# Shaping a minibinder for a Methylocystis SRPBCC protein

The starting design is a helical, 76-residue minibinder that lays its first two helices against an SRPBCC domain-containing protein from Methylocystis sp. B8. Every structure and binding outcome described here is a computational prediction, not a measurement.

Target sequence: MVQRHIETEIEIEAPAACVWGILTDFNHMPSWNPFITGISGNLAQGETLSLRIAPPGKPAMRFNPVVLALSPNSELRWLGRVFVKGLLDGEHYFLLEPLDEKRTRLRHGEIFSGLLAGMLSGMLPATQQGFEAMNSALKAQAEMRQKS

Starting binder: MSEEEELTEEEEEEEAERKFFKKLLKKYLEYVKKKGKFPSKSEYELLKEVYNELRDFFDDEVLELLEEVLKKFEKK

Co-folded model of the target and the binder:
């Protein structure tokens, strides 16, 4: 089985709790997030979410990932699966690390695995660009709240 | 009777995900065929499950590719 990994990183001038609050406020996600343009569901480990992804230059698509890990102010992780286990799985994660009381490092990535993962290599740059665009927008949102 | 023929935006976006993965599967099968690569036992079992459970989802071209790959493993 093949695996592909994207990870992006950004430093945000806001406390981790602020970043977390924006990231998990699903009702407002479409107002600021250029990549995850819709998200709904109960945010709890084991629950299934409804997710709309709009990568740059690609058609929007919907997924129904299951929440794998939820640690407030620290980690949100979910797993999307295509049809059957092992065909193509996407494990998407957000990791928040406080650098100090006013700054947070976000690591935002995805691990693609399964039979079809090797067929993704031409599409990974657009996915990474989408992650980076989301990261910048999240940073802007969080830092704007610190100034008010 | 004609079905709705008109999908909502949400339904079209769900179809886009399925269409995307169908393209990936076809690309994989063409790669396997071009390289003459045999699937492992676990890959064979996965492809066989896809063939048996999802055949109505695929067009004839993809089904023929699937059958061809499955037969290569079975000849081993």
């Amino acid at each position: 089985m093949v695996q592909r990994h994207i990870e992006t990183e950004i430093e945000i001038e806001a406390p981790a709790a602020c970043v977390w609050g924006i990231l998990t406020d699903f009702n407002h996600m479409p107002s600021w997030n250029p990549f995850i343009t819709g998200i709904s569901g109960n945010l709890a480990q084991g629950e299934t979410l409804s997710l709309r992804i709009a990568p740059p230059g690609k058609p929007a698509m919907r997924f129904n990932p299951v929440v794998l890990a939820l640690s407030p102010n620290s980690e949100l992780r979910w797993l999307g699966r295509v049809f059957v286990k092992g065909l193509l799985d996407g494990e998407h994660y957000f990791l928040l690390e406080p650098l100090d009381e006013k700054r947070t490092r976000l690591r935002h990535g995805e691990i693609f695995s399964g039979l079809l993962a090797g067929m993704l290599s031409g599409m990974l740059p657009a996915t990474q660009q989408g992650f980076e665009a989301m990261n910048s927008a999240l940073k802007a949102q969080a830092e704007m709240r610190q100034k008010s | 009777m004609s079905e709705e023929e008109e999908l909502t935006e949400e339904e079209e976006e769900e179809e886009a995900e399925r269409k995307f993965f169908k393209k990936l599967l076809k690309k994989y099968l063409e790669y396997v065929k071009k390289k003459g690569k045999f699937p492992s036992k676990s890959e064979y079992e996965l492809l066989k499950e896809v063939y048996n459970e999802l055949r109505d989802f695929f067009d004839d071209e993809v089904l023929e590719l699937l059958e061809e790959v499955l037969k290569k493993f079975e000849k081993k």

On the binder's first helix, E9 and E13 form salt bridges with target R52, and E13 also pairs with target R62. Farther along, binder F20, F21, L24, L25 and Y28 cover a hydrophobic surface that includes target M61, F83, L116 and M119. The second helix rests on the target's loops around V84 and L115.

Each design mutates the parent sequence, meaning the best binder so far.

## Design 1: L25G and F57Y

Binder L25 rests on target L116, and binder F57 on target F83. Mutating both is predicted to diminish binding sharply, and no reliable pose emerges. Glycine removes a hydrophobic side chain and tends to loosen helices, a plausible cause, though the tyrosine may contribute.

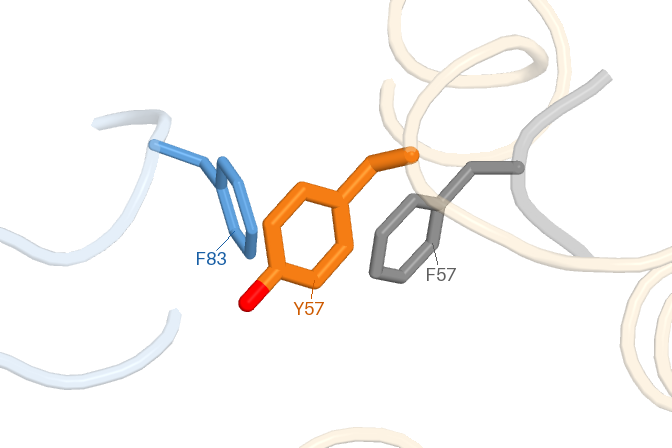
Close-up of F57Y near target F83, with the old side chain in gray, the new one in orange and the target's residues in blue. In every panel, a dashed line is a polar contact in that particular model; the description keeps to bonds found in a majority of the models.

## Design 2: L24M and L54N

In the parent sequence, L24 lies against target M119 and L120, and L54 against target F83. The design ranks lower. Methionine keeps the leucine's partners and adds target L116, but asparagine only grazes target V84. A polar amide may cover this greasy loop poorly.

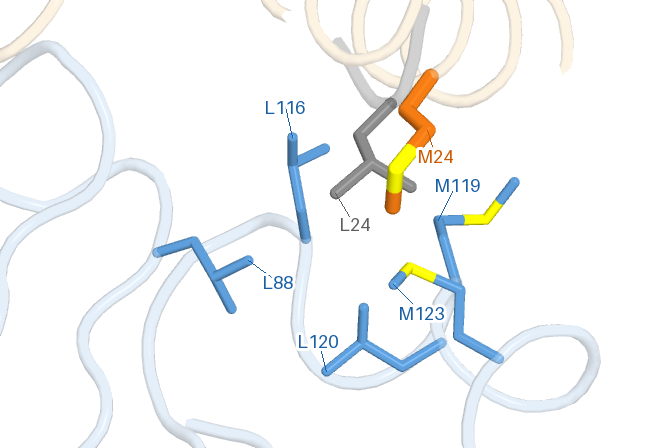
L24M beside target L116, M119 and L120.

## Design 3: L24Y, Y31R and L54E

The same two leucines change, along with binder Y31, which touches target M119. This combination is expected to be a weaker binder. All three replacements keep the old partners, and E54 adds target V84. Placing a charge against hydrophobic residues could be costly, and the first helix also loses some contact with target R62 and F63.

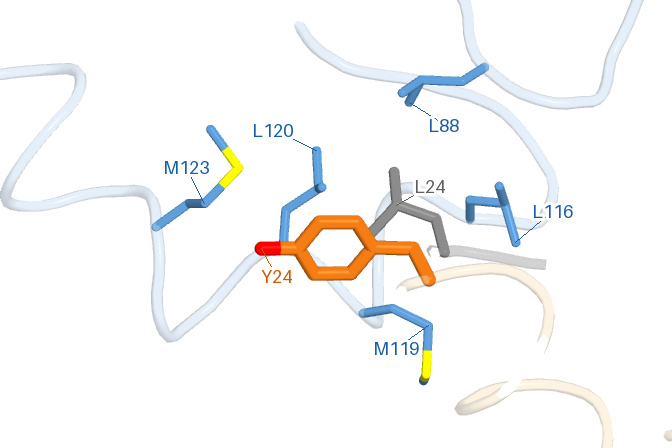
L24Y with target M119, L120 and their neighbors.

## Design 4: L24W and Y28M

Binder L24 meets target M119 and L120, while Y28, one turn along, spans target L115, L116 and M119. The pair underperforms badly in silico, with no dependable placement on the target. Tryptophan may be too bulky, or methionine may fail to replace the ring's broad surface.

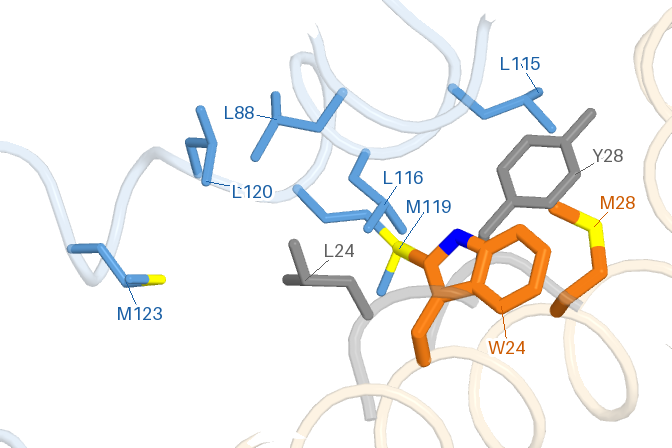
L24W and Y28M near target L115, L116, M119 and L120.

## Design 5: E43D and F57K

On the binder's second helix, E43 touches target L115 and F57 touches target F83. These mutations are predicted to boost binding, and both enter the parent sequence. Each new residue keeps its predecessor's partner, while binder E17 gains target F83 and L54 gains target L87. The benefit may come from slight repacking, but an aromatic ring at 57 is evidently dispensable in the model.

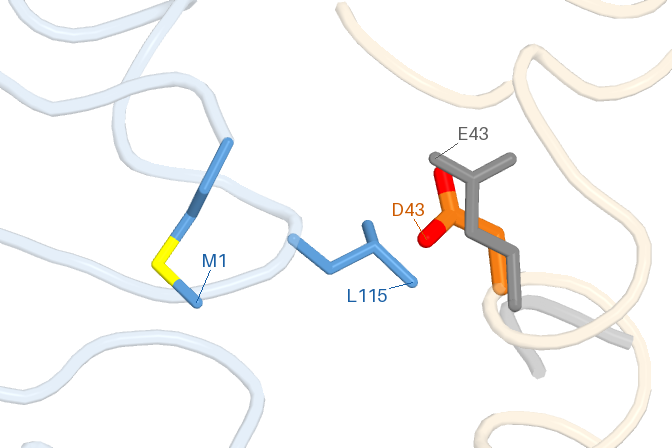
E43D beside target M1 and L115.

## Design 6: R18K, F21Y and D43T

Binder R18 brushes target F83, F21 nestles among target V82, F83, L87 and L116, and D43 meets target L115. The changes are computed to be unfavorable. K18 leans more fully on target F83, Y21 trades target L87 and L116 for L88, and T43 nearly lets go of target L115. Tyrosine's hydroxyl may be unwelcome in such nonpolar surroundings.

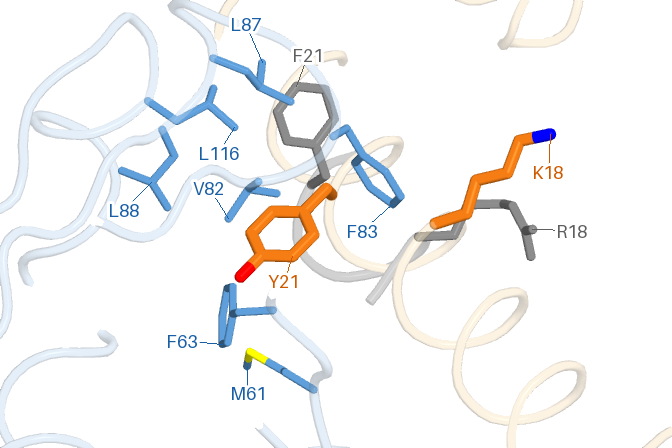
F21Y and R18K near target V82, F83, L87 and L88.

## Design 7: L24M and Y28E

Binder L24 and Y28 together cover target L115, L116, M119 and L120. The result ranks far lower and lacks a credible pose. Since L24M allowed a pose in design 2, suspicion falls on Y28E, which puts a carboxylate where a ring covered hydrophobic residues.

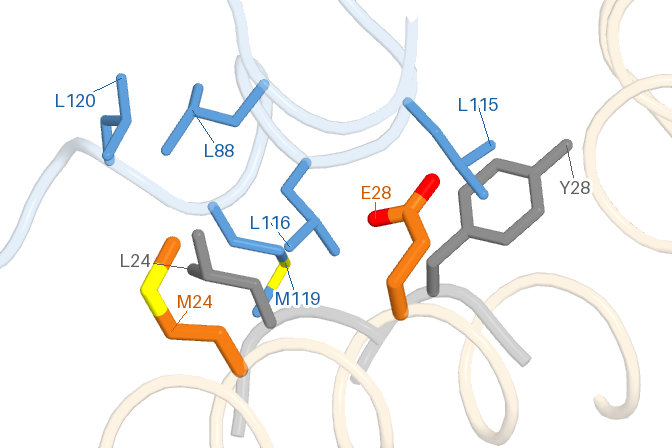
L24M and Y28E facing target L115, L116, M119 and L120.

## Design 8: K27R and E53P

Binder K27 lies along target M119, and E53 along target V84. This design outperforms the parent sequence in silico and replaces it. R27 and P53 keep those partners, while binder F21 gains target M61 and L88 and loses L87. Binder E17 now hydrogen bonds to the backbone of target R62. Proline usually disturbs a helix, but here it might help reseat the binder, though its effect cannot be separated from arginine's.

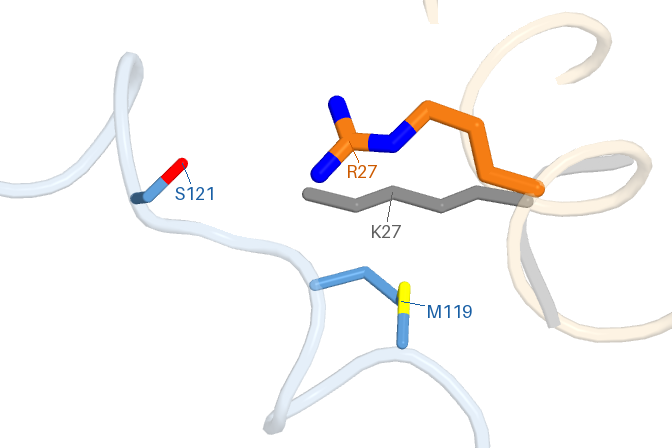
K27R next to target M119 and S121.

## Design 9: A16P, F21Y and K57E

Binder A16 touches target P59, F21 contacts target M61, V82, F83 and L88, and K57 skims target F83. The mutations are predicted to diminish binding. The pose shifts, Y21 retains only target V82 and F83, and binder E13 loses its salt bridges, although others form with target R62. Proline may distort the main binding helix, and tyrosine again seems an imperfect substitute.

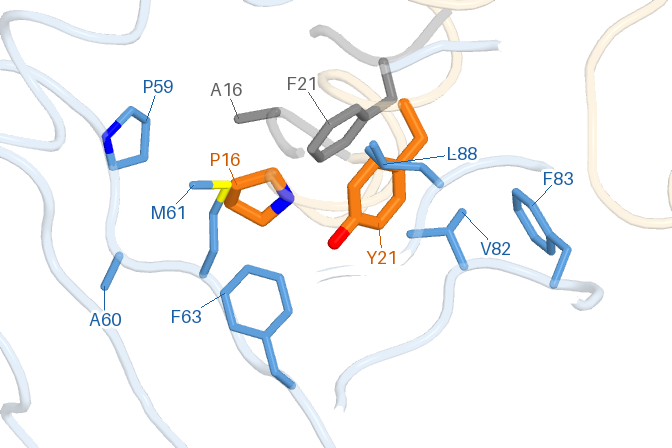
F21Y and A16P near target P59, M61, V82 and F83.

## Design 10: M1N and S42K

The binder's M1 has no lasting contact with the target, and its S42 just reaches the target's own M1. The design ranks lower. Neither new residue holds a steady contact, and binder F21 and L25 lose hydrophobic partners. The local contacts do not explain these distant losses.

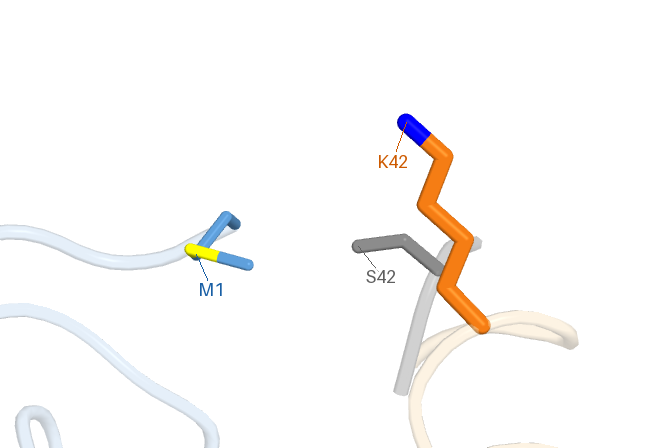
S42K near target M1.

## Design 11: R18V and L46K

Binder R18 rests on target F83, and L46 on target G86, G114 and L115. A much weaker binder is expected. V18 still touches target F83, while K46 contacts target L87 and L115 and hydrogen bonds to the backbone of target K85. However, binder E17 and F21 both leave target M61. Valine, short and a poorer helix former, may unsettle that stretch, or the lysine may pull the binder out of position.

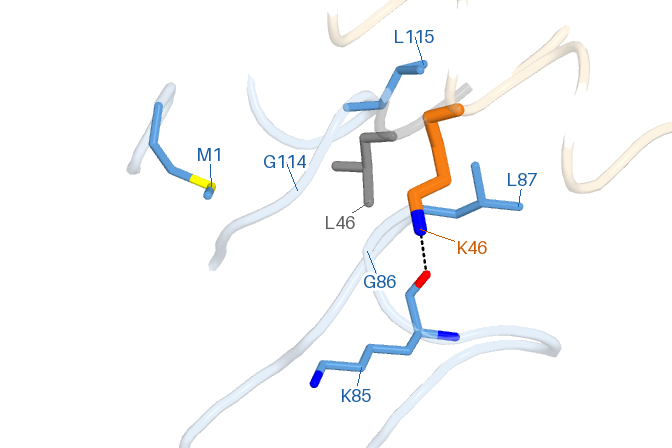
L46K among target K85, G86, L87 and L115.

## Design 12: F20M and E64K

Binder F20 contacts target M61 and M123, while E64, on the third helix, has no steady target partner. Predicted binding is essentially unchanged, and the parent sequence stays. M20 keeps both contacts and adds target P59, and K64 remains uninvolved. A flexible hydrophobic side chain appears adequate at 20.

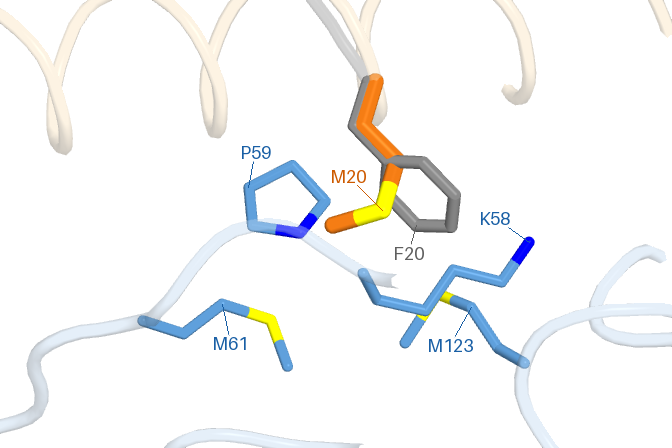
F20M with target P59, M61 and M123.

## Design 13: E17K and F21L

Binder E17 touches target M61 and hydrogen bonds to the backbone of target R62, while F21 bridges target M61, V82, F83 and L88. The pair underperforms in silico. K17 preserves the glutamate's contacts and adds target V82, but L21 no longer reaches target M61. Leucine may be too small to span this site.

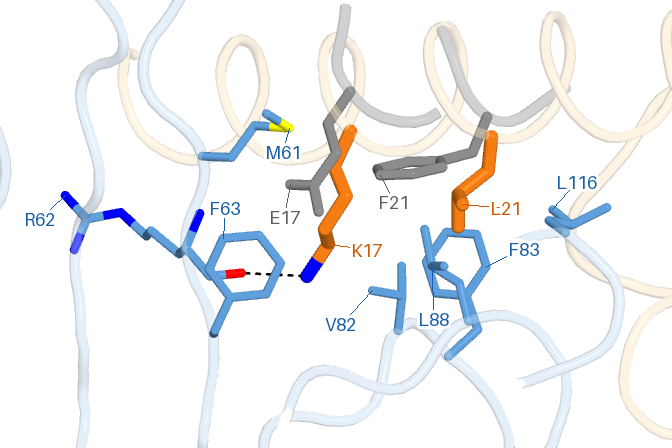
F21L and E17K near target M61, R62, V82 and F83.

## Design 14: E17K, Y31K and L46K

Here binder E17, by target M61 and R62, changes alongside Y31, now without a steady contact, and L46, which meets target G86, G114 and L115. The trio is computed to be favorable and carries forward into the parent sequence.

K17 keeps the backbone hydrogen bond and stretches across target M61, F63 and F83. K46 contacts target M1, G86 and L115, while K31 stays free. Lysine's long carbon chain can cover nonpolar surface while leaving its charge exposed, which may suit both sites. In hindsight, F21L and R18V look the likelier liabilities in designs 13 and 11.

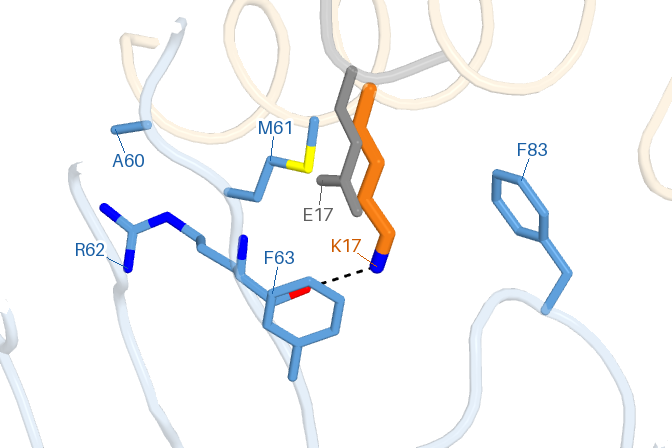
E17K beside target M61, R62, F63 and F83.

## Design 15: K26R and R27K

Binder K26 has no consistent partner, and R27 only brushes target M119. The swap ranks about level with the parent sequence, which is retained. The new residues behave like the old, suggesting that either positive side chain serves at these peripheral positions.

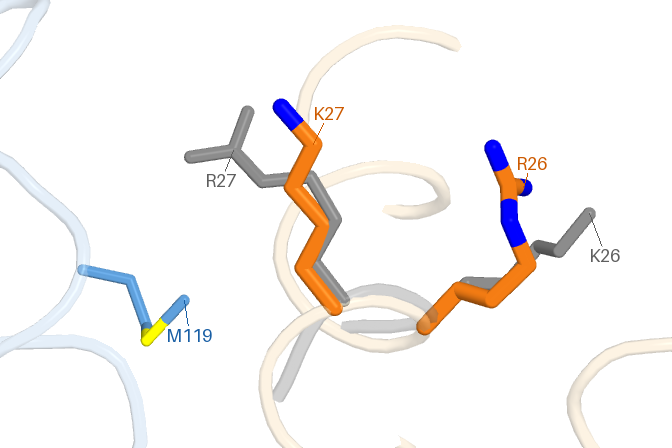
R27K and K26R near target M119.

## Design 16: L25N, K46M and L47F

Binder L25 contacts target L116, K46 meets target M1, G86 and L115, and L47 also leans on target L115. This design is expected to be a weaker binder. All three replacements make only glancing contact. Asparagine probably suits the hydrophobic patch poorly, and the larger phenylalanine brings no closer fit.

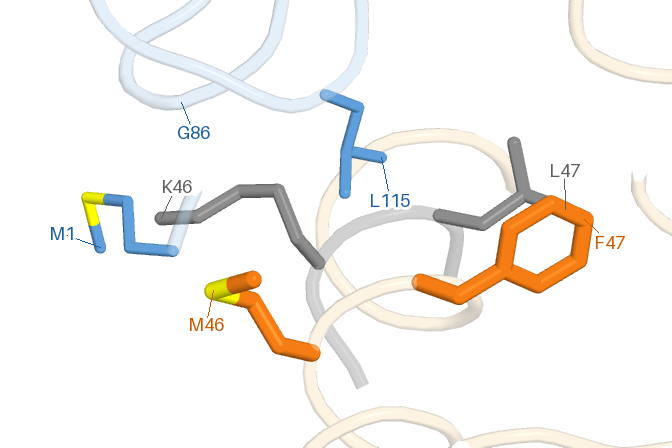
K46M and L47F near target M1, G86 and L115.

## Design 17: A16S and F21L

Binder A16 grazes target P59, while F21 sits among target M61, V82, F83 and L88. The mutations are predicted to diminish binding. S16 makes only faint contacts, and L21 once more misses target M61. The repeated loss supports the idea that this site needs phenylalanine's reach.

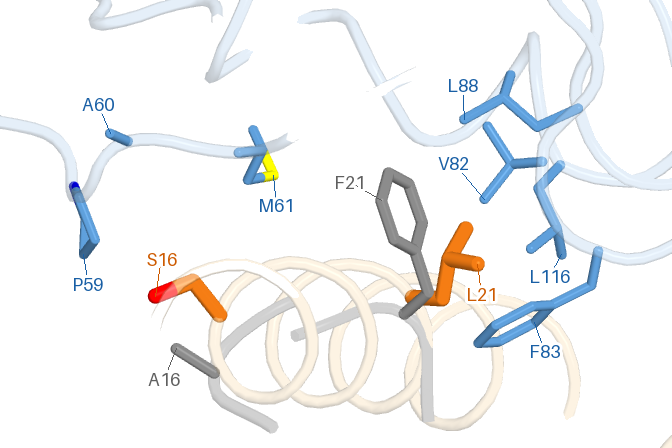
F21L and A16S near target P59, M61, F83 and L88.

## Design 18: R27K, R55S and F58L

Binder R27 lightly touches target M119, R55 has no stable target contact, and F58, in the loop after the second helix, rests on target F83. The combination is computed to be strongly unfavorable. K27 settles against target M119 and S55 stays free, but L58 and binder K17 both lose target F83. Because R27K was tolerated in design 15, the missing ring is a likely cause, though serine could also weaken the helix.

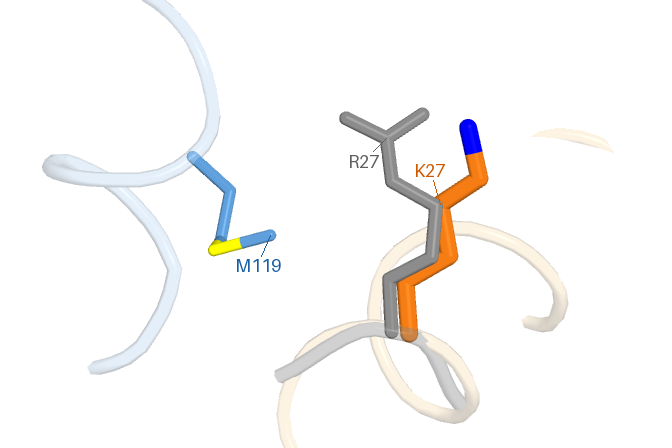
R27K beside target M119.

## What this target wants

Design 14 is the best overall, carrying E17K, K27R, Y31K, E43D, L46K, E53P and F57K. It ranks far higher than the starting design, with a confidently predicted interface.

Final binder: MSEEEELTEEEEEEEAKRKFFKKLLKRYLEKVKKKGKFPSKSDYEKLKEVYNPLRDKFDDEVLELLEEVLKKFEKK

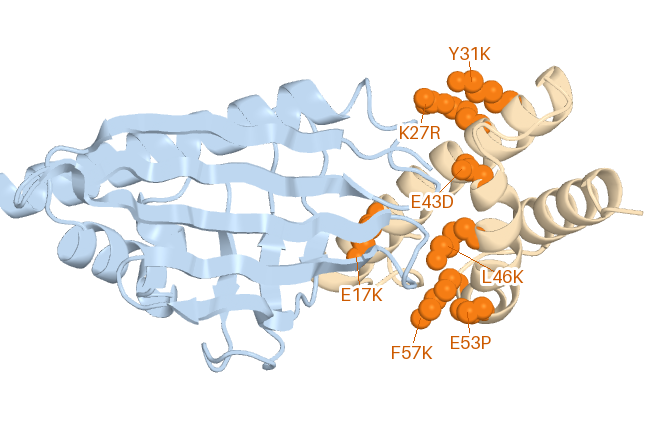
The final complex, with the target in pale blue, the binder in pale orange and the side chains that differ from the start as orange spheres.

Mutations always came in groups, so lessons about single positions are inferences. The predictions favor a hydrophobic center on the binder: phenylalanine at 21 spanning target M61, V82, F83 and L88, phenylalanine at 58 against target F83, and L25 and Y28 over the target's L115 to M119 loop. They also favor keeping leucine at 24, 47 and 54, while 20 accepts phenylalanine or methionine.

Around that center, the favored binder uses long, charged side chains. E9 and E13 pair with the target's arginines, R18 and K57 lie against target F83, and lysines at 17 and 46 cover nonpolar surface. Binder S40 and S42 hydrogen bond to the backbone of target M1, and position 27 takes lysine or arginine.

The predictions argue against leucine or tyrosine at binder position 21, losing the ring at 28 or 58, shortening R18 to valine, and small or polar replacements for the leucines at 25 and 54.